# Designing a minibinder against a Gossypium methyltransferase

The surface covered by this binder combines short helices, strands and loops, with nonpolar patches lying beside acidic side chains. It belongs to a METTL21A-like protein N-lysine methyltransferase from Gossypium.

Target sequence: MVTIQASKKKVEESQYCEKPATPNSCLCKERRRMGIIREIPVAEAAAHKVLVEELDDAIDSITGRPLTGSWVWDSALVLSRWVSTHLNFQGKSVLELGAGAGLPGLTAALLGATRVVLTDVQQLLPGLLKNVEVNGFTDKVEVKQLVWGSDDSGITESSTFDIVLMSDVFFDSEDMIGLGKTLKRVCGEATQVWAATEMRPWTGECLDQLMAQGFQVVEQETSQLSVHAAVQDSNTFFAIFQIKPTLAENSQP

Starting binder: MSLLEKLKKVKDVDEFIELMEEYVDELEEMIENNEPARIYQRKALELEDVLEEFVRKNNLDWDELRELYEIMRKLNRRIVRARIEERRRERR

Structure prediction before any mutation:
Amino acid sequence: MVTIQASKKKVEESQYCEKPATPNSCLCKERRRMGIIREIPVAEAAAHKVLVEELDDAIDSITGRPLTGSWVWDSALVLSRWVSTHLNFQGKSVLELGAGAGLPGLTAALLGATRVVLTDVQQLLPGLLKNVEVNGFTDKVEVKQLVWGSDDSGITESSTFDIVLMSDVFFDSEDMIGLGKTLKRVCGEATQVWAATEMRPWTGECLDQLMAQGFQVVEQETSQLSVHAAVQDSNTFFAIFQIKPTLAENSQP
Amino acid sequence: MSLLEKLKKVKDVDEFIELMEEYVDELEEMIENNEPARIYQRKALELEDVLEEFVRKNNLDWDELRELYEIMRKLNRRIVRARIEERRRERR
Repeated sequence: MVTIQASKKKVEESQYCEKPATPNSCLCKERRRMGIIREIPVAEAAAHKVLVEELDDAIDSITGRPLTGSWVWDSALVLSRWVSTHLNFQGKSVLELGAGAGLPGLTAALLGATRVVLTDVQQLLPGLLKNVEVNGFTDKVEVKQLVWGSDDSGITESSTFDIVLMSDVFFDSEDMIGLGKTLKRVCGEATQVWAATEMRPWTGECLDQLMAQGFQVVEQETSQLSVHAAVQDSNTFFAIFQIKPTLAENSQP
Repeated sequence: MSLLEKLKKVKDVDEFIELMEEYVDELEEMIENNEPARIYQRKALELEDVLEEFVRKNNLDWDELRELYEIMRKLNRRIVRARIEERRRERR
């Protein structure tokens, strides 16, 4: 996957609107509406590819400005490849929080999950819906708005899932209060919660907030994770956590 | 002048790396000494802000960028692991 590798470079070519074929830093809004469909290999098997629309407004995420969501996809790709080699999705219900382009949840659908719900804020739902449609998953993948911490009933009547996926959700510690409330509502006793994130200075504070709400955070070994050339240093930049809710013990004030 | 103030003024990449590693060493000592987490987390935030400014002001090649950000990411990973370990000890 050459595209992901190219997005790790500094945006040296972004002095004016005539950017090359890669994402550009020009503020011309018209290019954002023209997205390009990309094939993302989510496992080593050649048949395991997920299609996502790449929006052409991203900046190099190493400096904190994403390139058409490329660096968001890098954490999502890391999570997708981790779960494809470590989890069994057959017959499972899956929820993705802060889904972005939806790559981990779409990977779950590809690998046999029978129900997948992709959630994000209202503004991102059209792109998510398109990604569901281009992959042919409209019969088992739903797209819904979910604001963390809200009483939003859009998830479902059952309220719990077998697997919860999150990529790049640890960016604002204040949002972790709402995220923790949502996790408590959607997690049952057997629910597995998996997250991937780029390690940033605020990541620790975000995890502190979840741990203060009674969650356990367990970092996973990723040194042997096979990643595309564009995400060659994944164990340096990214981490995978299992998040374990201990809701009954921490319900006291 | 503090290390952070020196970092804000340095223009040479090799000197920036050297000072950055010294700053990281100070934070790792704070972590090992169980100093308040809010303090070393805030100092890590300040370092990343200074790093991003340095990167914006200089025309760095890929190897230079990778080296700088690897230092930053290793520090952040150390901080996260320290917080998880501290929570385990408090919950025993």

The 92-residue binder meets the target through helices 3 and 4. All structures and binding effects described here are computed, not measured. Each variant is built on, and compared with, the best design so far.

## Helices 3 and 4 at the target's Pro201 and Asp208

We begin with Leu45 to Thr and Arg87 to Leu. Leu45 rests on the target's Pro201 and Trp202, while Arg87 pairs with its Asp208 and touches Met211. The modelled interaction gets stronger, and both substitutions are kept. Thr45 only grazes its neighbours, and Leu87 lies against Asp208. The binder shifts, bringing its Gln41 and Arg83 into polar contact with target Glu205, which may offset lost salt bridges from Arg87 and Arg81.

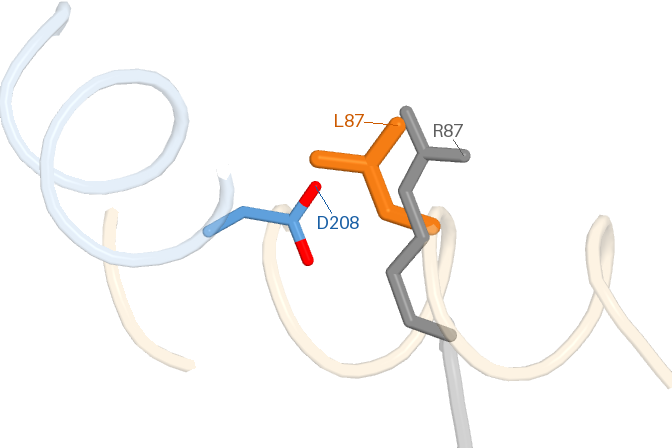
Arg87 to Leu near target Asp208, with the old side chain gray, the new one orange and target residues blue. Only one of the repeated predictions is pictured each time, with dashes for its possible hydrogen bonds; the text follows the consensus of the predictions, so the two can differ.

The next variant combines Glu48 to Tyr with Ile79 to Val. Both original residues touch target Pro201, and Glu48 forms a salt bridge with target Arg200. It ranks far lower, with no reliable binding pose. Losing the charge pair while trimming nearby packing may be too costly.

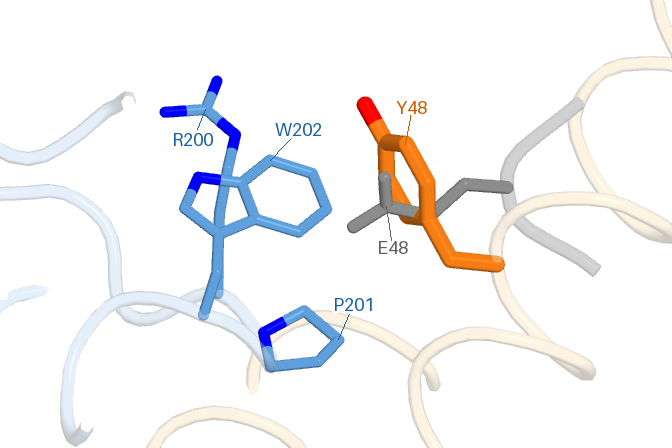
Glu48 to Tyr beside target Arg200, Pro201 and Trp202.

Glu48 to Tyr now accompanies Arg83 to Tyr, replacing the partners of target Arg200 and Glu205, respectively. This is expected to reduce affinity sharply. No dependable pose emerges, perhaps because both helices give up a salt bridge together.

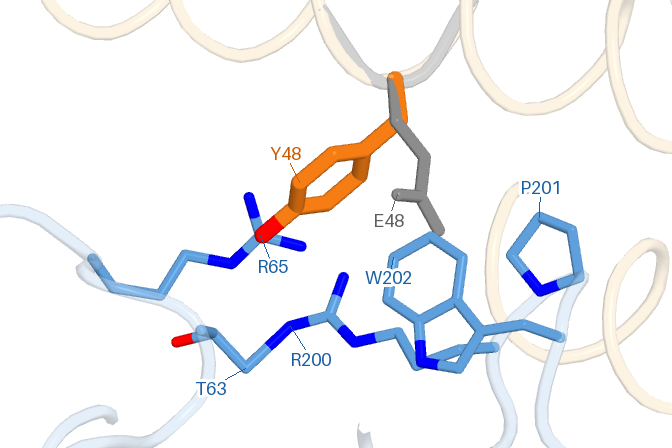
Glu48 to Tyr, overlaid on the earlier pose near target Arg200, Pro201 and Trp202.

Leu19 to Ile and Glu29 to Arg alter helix 2 residues without lasting target contacts, while Leu87 to Lys replaces a neighbour of target Asp208. The modelled interaction gets much weaker, and the binder's placement becomes uncertain. Lysine could in principle complement the aspartate, so the contacts offer no explanation.

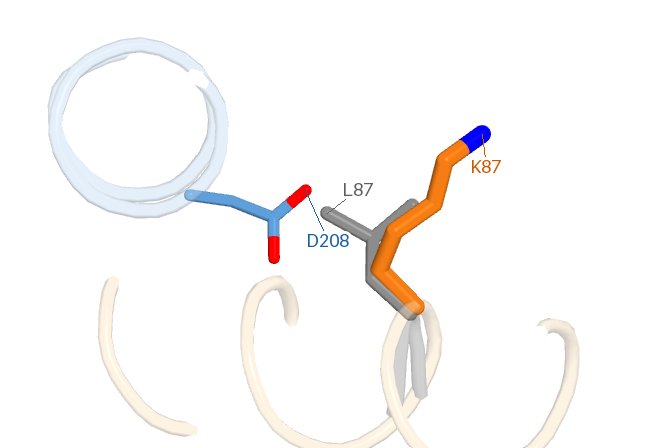
Leu87 to Lys, overlaid on the earlier pose beside target Asp208.

Consider Gln41 to His, Arg66 to Leu and Lys74 to Gln. Gln41 hydrogen-bonds to the target's Pro201 backbone and Glu205; Arg66 brushes target Phe237, and Lys74 has no regular partner. The combination is expected to hurt badly, yielding no convincing pose. Histidine may not reproduce glutamine's hydrogen bonds, though the other substitutions could contribute.

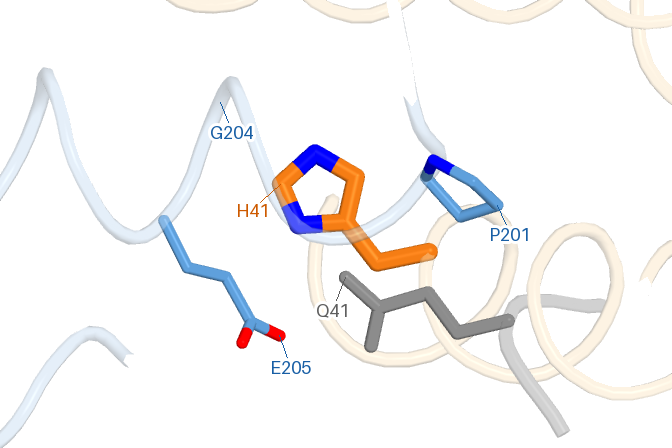
Gln41 to His near target Pro201, Gly204 and Glu205.

## The target's Trp202, Phe237 and neighbouring surface

Glu48 to Tyr returns with Tyr69 to Glu and Arg73 to Ala. Glu48 still pairs with target Arg200; Arg73 contacts target Phe237, which Tyr69 just reaches. This variant ranks higher and becomes the best design so far. In a shifted pose, Tyr48 covers the target's Pro201 and Trp202, Glu69 meets its Ile4 and Phe237, and Ala73 sits against Thr236 and Phe237. The small alanine may let helix 4 settle so that tyrosine can pack against the rings. Tyr48's value apparently depends on its context.

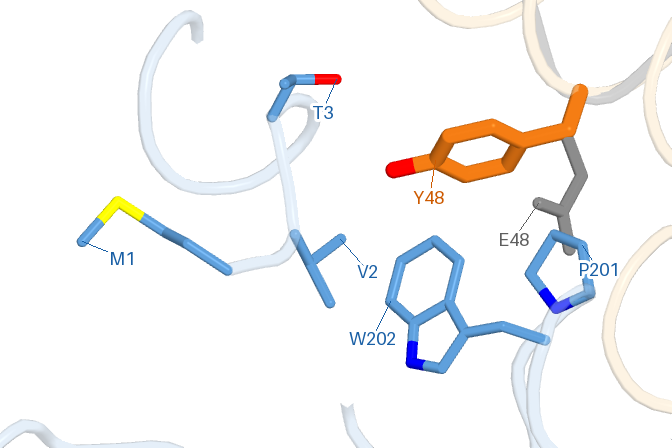
Glu48 to Tyr near target Pro201 and Trp202, with the old binder overlaid on the new pose.

Glu70 to Asp shortens a residue touching target Thr236 and Phe237; Val80 to Ala shrinks one nestled among target Met199, Thr203, Leu207 and Phe241. The ranking hardly moves, and neither is kept. The binder repositions, with Ala80 against target Met199 and Phe237 and Asp70 skimming Asn235. Gains elsewhere, including binder Ala44 against target Pro201, may balance the lost packing.

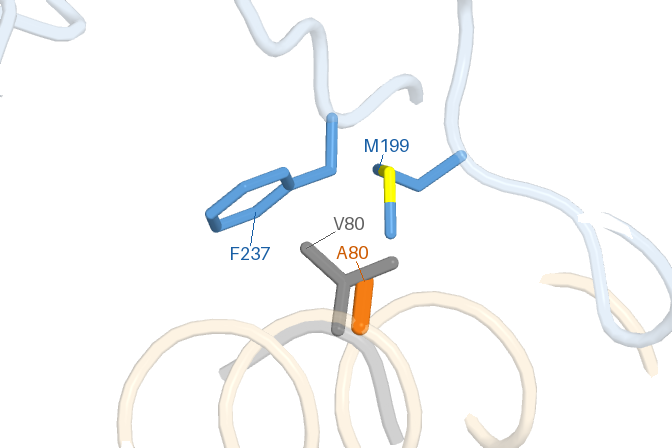
Val80 to Ala near target Met199 and Phe237, with the old binder overlaid on the new pose.

Arg56 to Pro changes a helix 3 residue with no persistent target contact. Predicted affinity is essentially unchanged, and Arg56 stays. Proline also makes no lasting contact; although it often disrupts helices, it seems tolerated here.

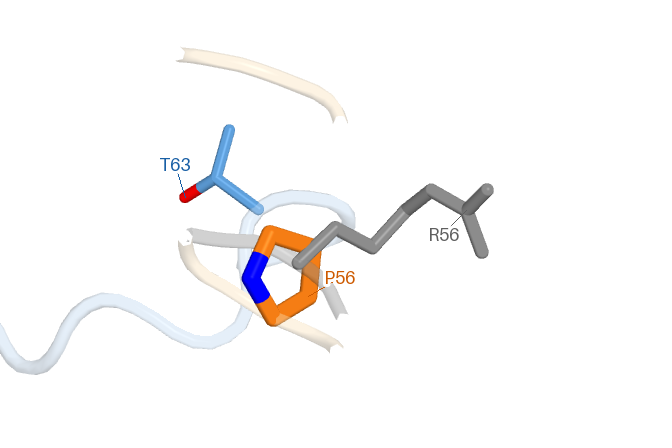
Arg56 to Pro near target Thr63, with the old binder overlaid on the new pose.

## The acidic target helix at Glu205 and Asp208

Next come Gln41 to Arg and Glu69 to Lys. Gln41 now only skims the target's Gly204, Glu205 and Asp208, while Glu69 touches its Ile4 and Phe237. The pair is expected to enhance affinity and is carried forward. Arg41 lies over Gly204 and forms a salt bridge with Asp208; Lys69 retains the Phe237 contact. Added positive charge plausibly suits this acidic surface, but the individual contributions are unresolved.

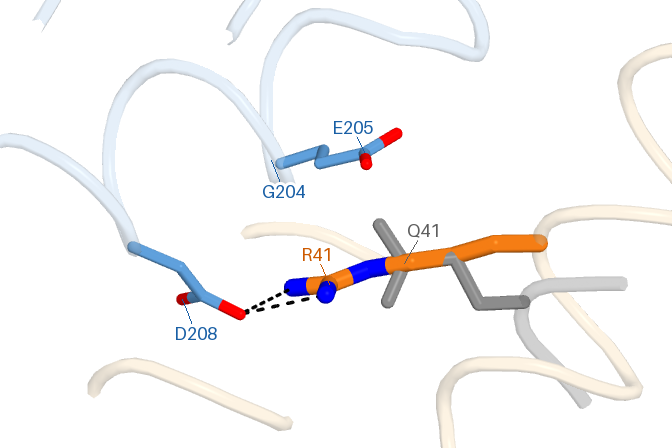
Gln41 to Arg beside target Gly204, Glu205 and Asp208.

Arg41 to Tyr, Tyr48 to Val and Arg66 to Val replace, respectively, that salt bridge, the ring against target Pro201 and Trp202, and a faint contact with target Asp233. The result ranks much lower. Tyr41 hydrogen-bonds to Asp208, Val48 reaches only Pro201, and Val66 grazes target Phe237. Lost Trp202 packing is a plausible cause, possibly compounded by the missing charge.

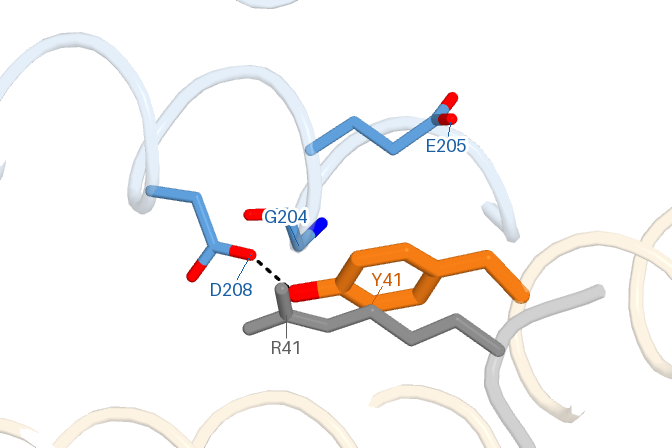
Arg41 to Tyr beside target Gly204, Glu205 and Asp208.

Another variant joins Ala44 to Leu, Arg81 to Asn and Arg83 to Trp. Ala44 lightly touches target Pro201, and in the current pose the arginines pair with target Glu219 and Asp208, respectively. A large drop in affinity is expected, and no trustworthy pose is found. Crowding at 44 or 83, or the combined loss of charge, could be responsible.

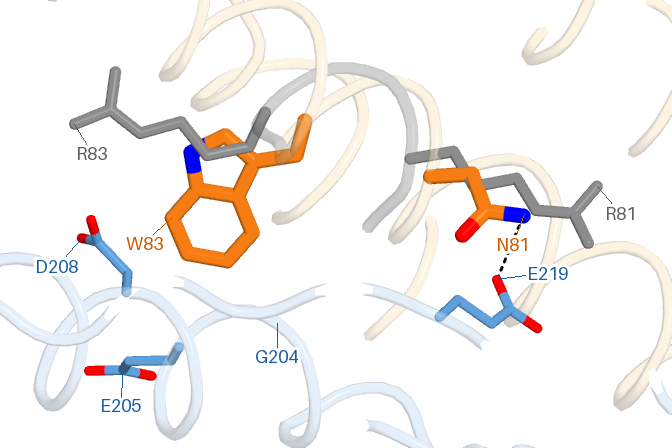
Arg83 to Trp and Arg81 to Asn near target Glu205, Asp208 and Glu219.

Arg41 to Gly removes the side chain paired with target Asp208. With it come Asp61 to Glu, in a loop without steady target contact, and Arg66 to Leu, at the fringe of target Asp233. The modelled interaction holds about level, and none is adopted. Gly41 scarcely reaches target Pro201, Glu61 remains unengaged, and Leu66 meets target Phe237. Either that packing compensates, or Arg41's salt bridge is dispensable.

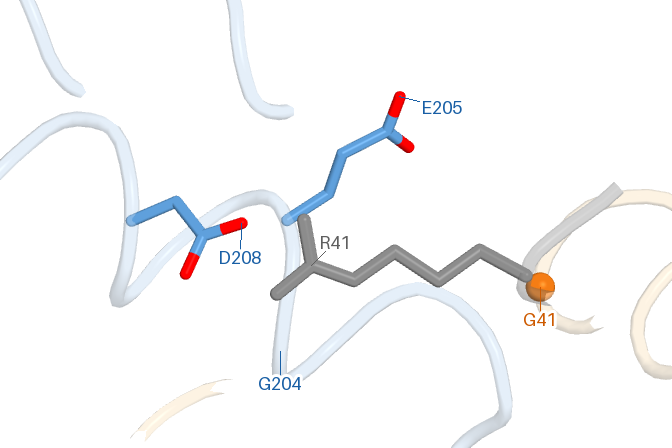
Arg41 to Gly beside target Gly204, Glu205 and Asp208.

Arg41 to Glu reverses the charge facing target Asp208, and Ala44 to Ile enlarges the residue brushing target Pro201. Together they are expected to hurt considerably. Glu41 sits near the like-charged target Glu205. Ile44 presses on Pro201, and the binder shifts, taking Tyr48 off target Trp202. Repulsion and crowding may both contribute.

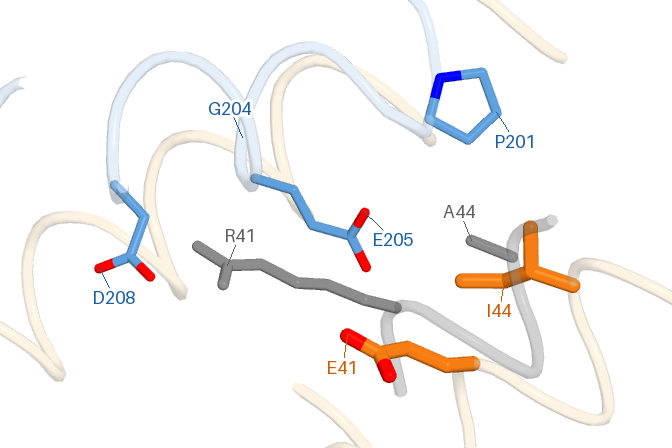
Arg41 to Glu and Ala44 to Ile near target Pro201, Gly204, Glu205 and Asp208.

## Helix 4 at the target's Met199 and Glu219

Arg81 to Leu, made alone, replaces a salt-bridge partner of target Glu219. The modelled interaction gets stronger, and the substitution is kept. Leu81 lies against target Met199 and Glu219, and the pose adjusts so that binder Val80 meets target Gly204. Binder Arg77 loses a hydrogen bond to the target's Phe238 backbone but still pairs with Glu219, so nonpolar packing may be worth more here than another positive charge.

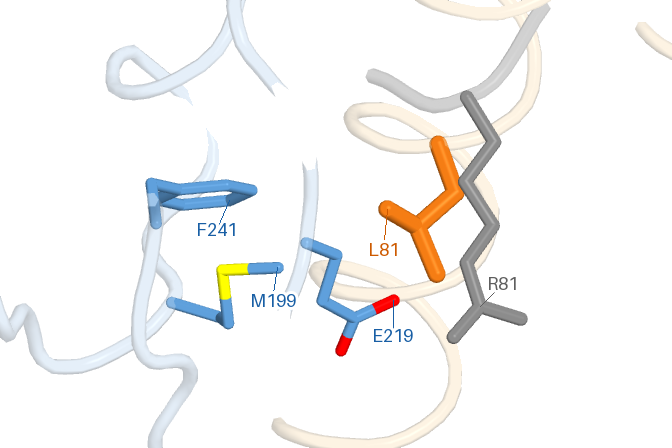
Arg81 to Leu beside target Met199, Glu219 and Phe241.

## What this target wants from a binder

The best design overall carries Arg41, Thr45, Tyr48, Lys69, Ala73, Leu81 and Leu87. It ranks far above the start, with a confidently predicted interface.

Final binder: MSLLEKLKKVKDVDEFIELMEEYVDELEEMIENNEPARIYRRKATELYDVLEEFVRKNNLDWDELRELKEIMAKLNRRIVLARIEELRRERR

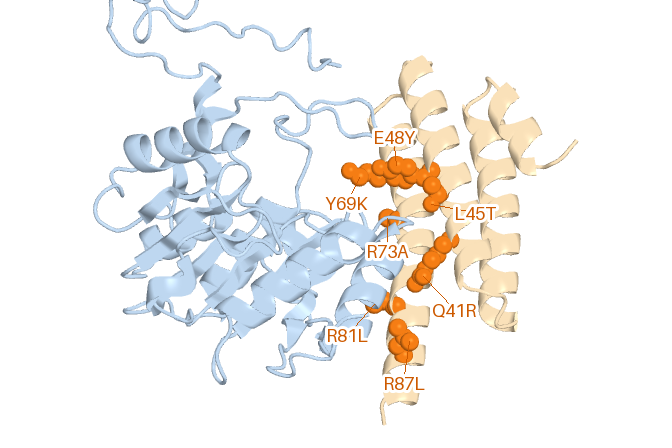
The final complex, with the target pale blue, the binder pale orange and side chains differing from the start as orange spheres.

On helix 3, the predictions favor small residues at 44 and 45 and an aromatic at 48 against the target's Pro201 and Trp202. Tyr48 is favored only in designs that also carry Ala73, which lies against target Thr236 and Phe237.

On helix 4, they favor nonpolar side chains at 80 and 81 over target Met199, at 84 against Phe241 and at 87 against Met211. Binder Asn76 and Arg77 hydrogen-bond to the target backbone, though neither is varied. Arginines at 41 and 83 complement target Asp208, and Arg77 complements Glu219; position 41 also tolerates glycine in one combination.

The predictions caution against negative charge at 41, bulk at 44, a small side chain at 48 and an aromatic replacing Arg83, although each warning comes from variants with several substitutions.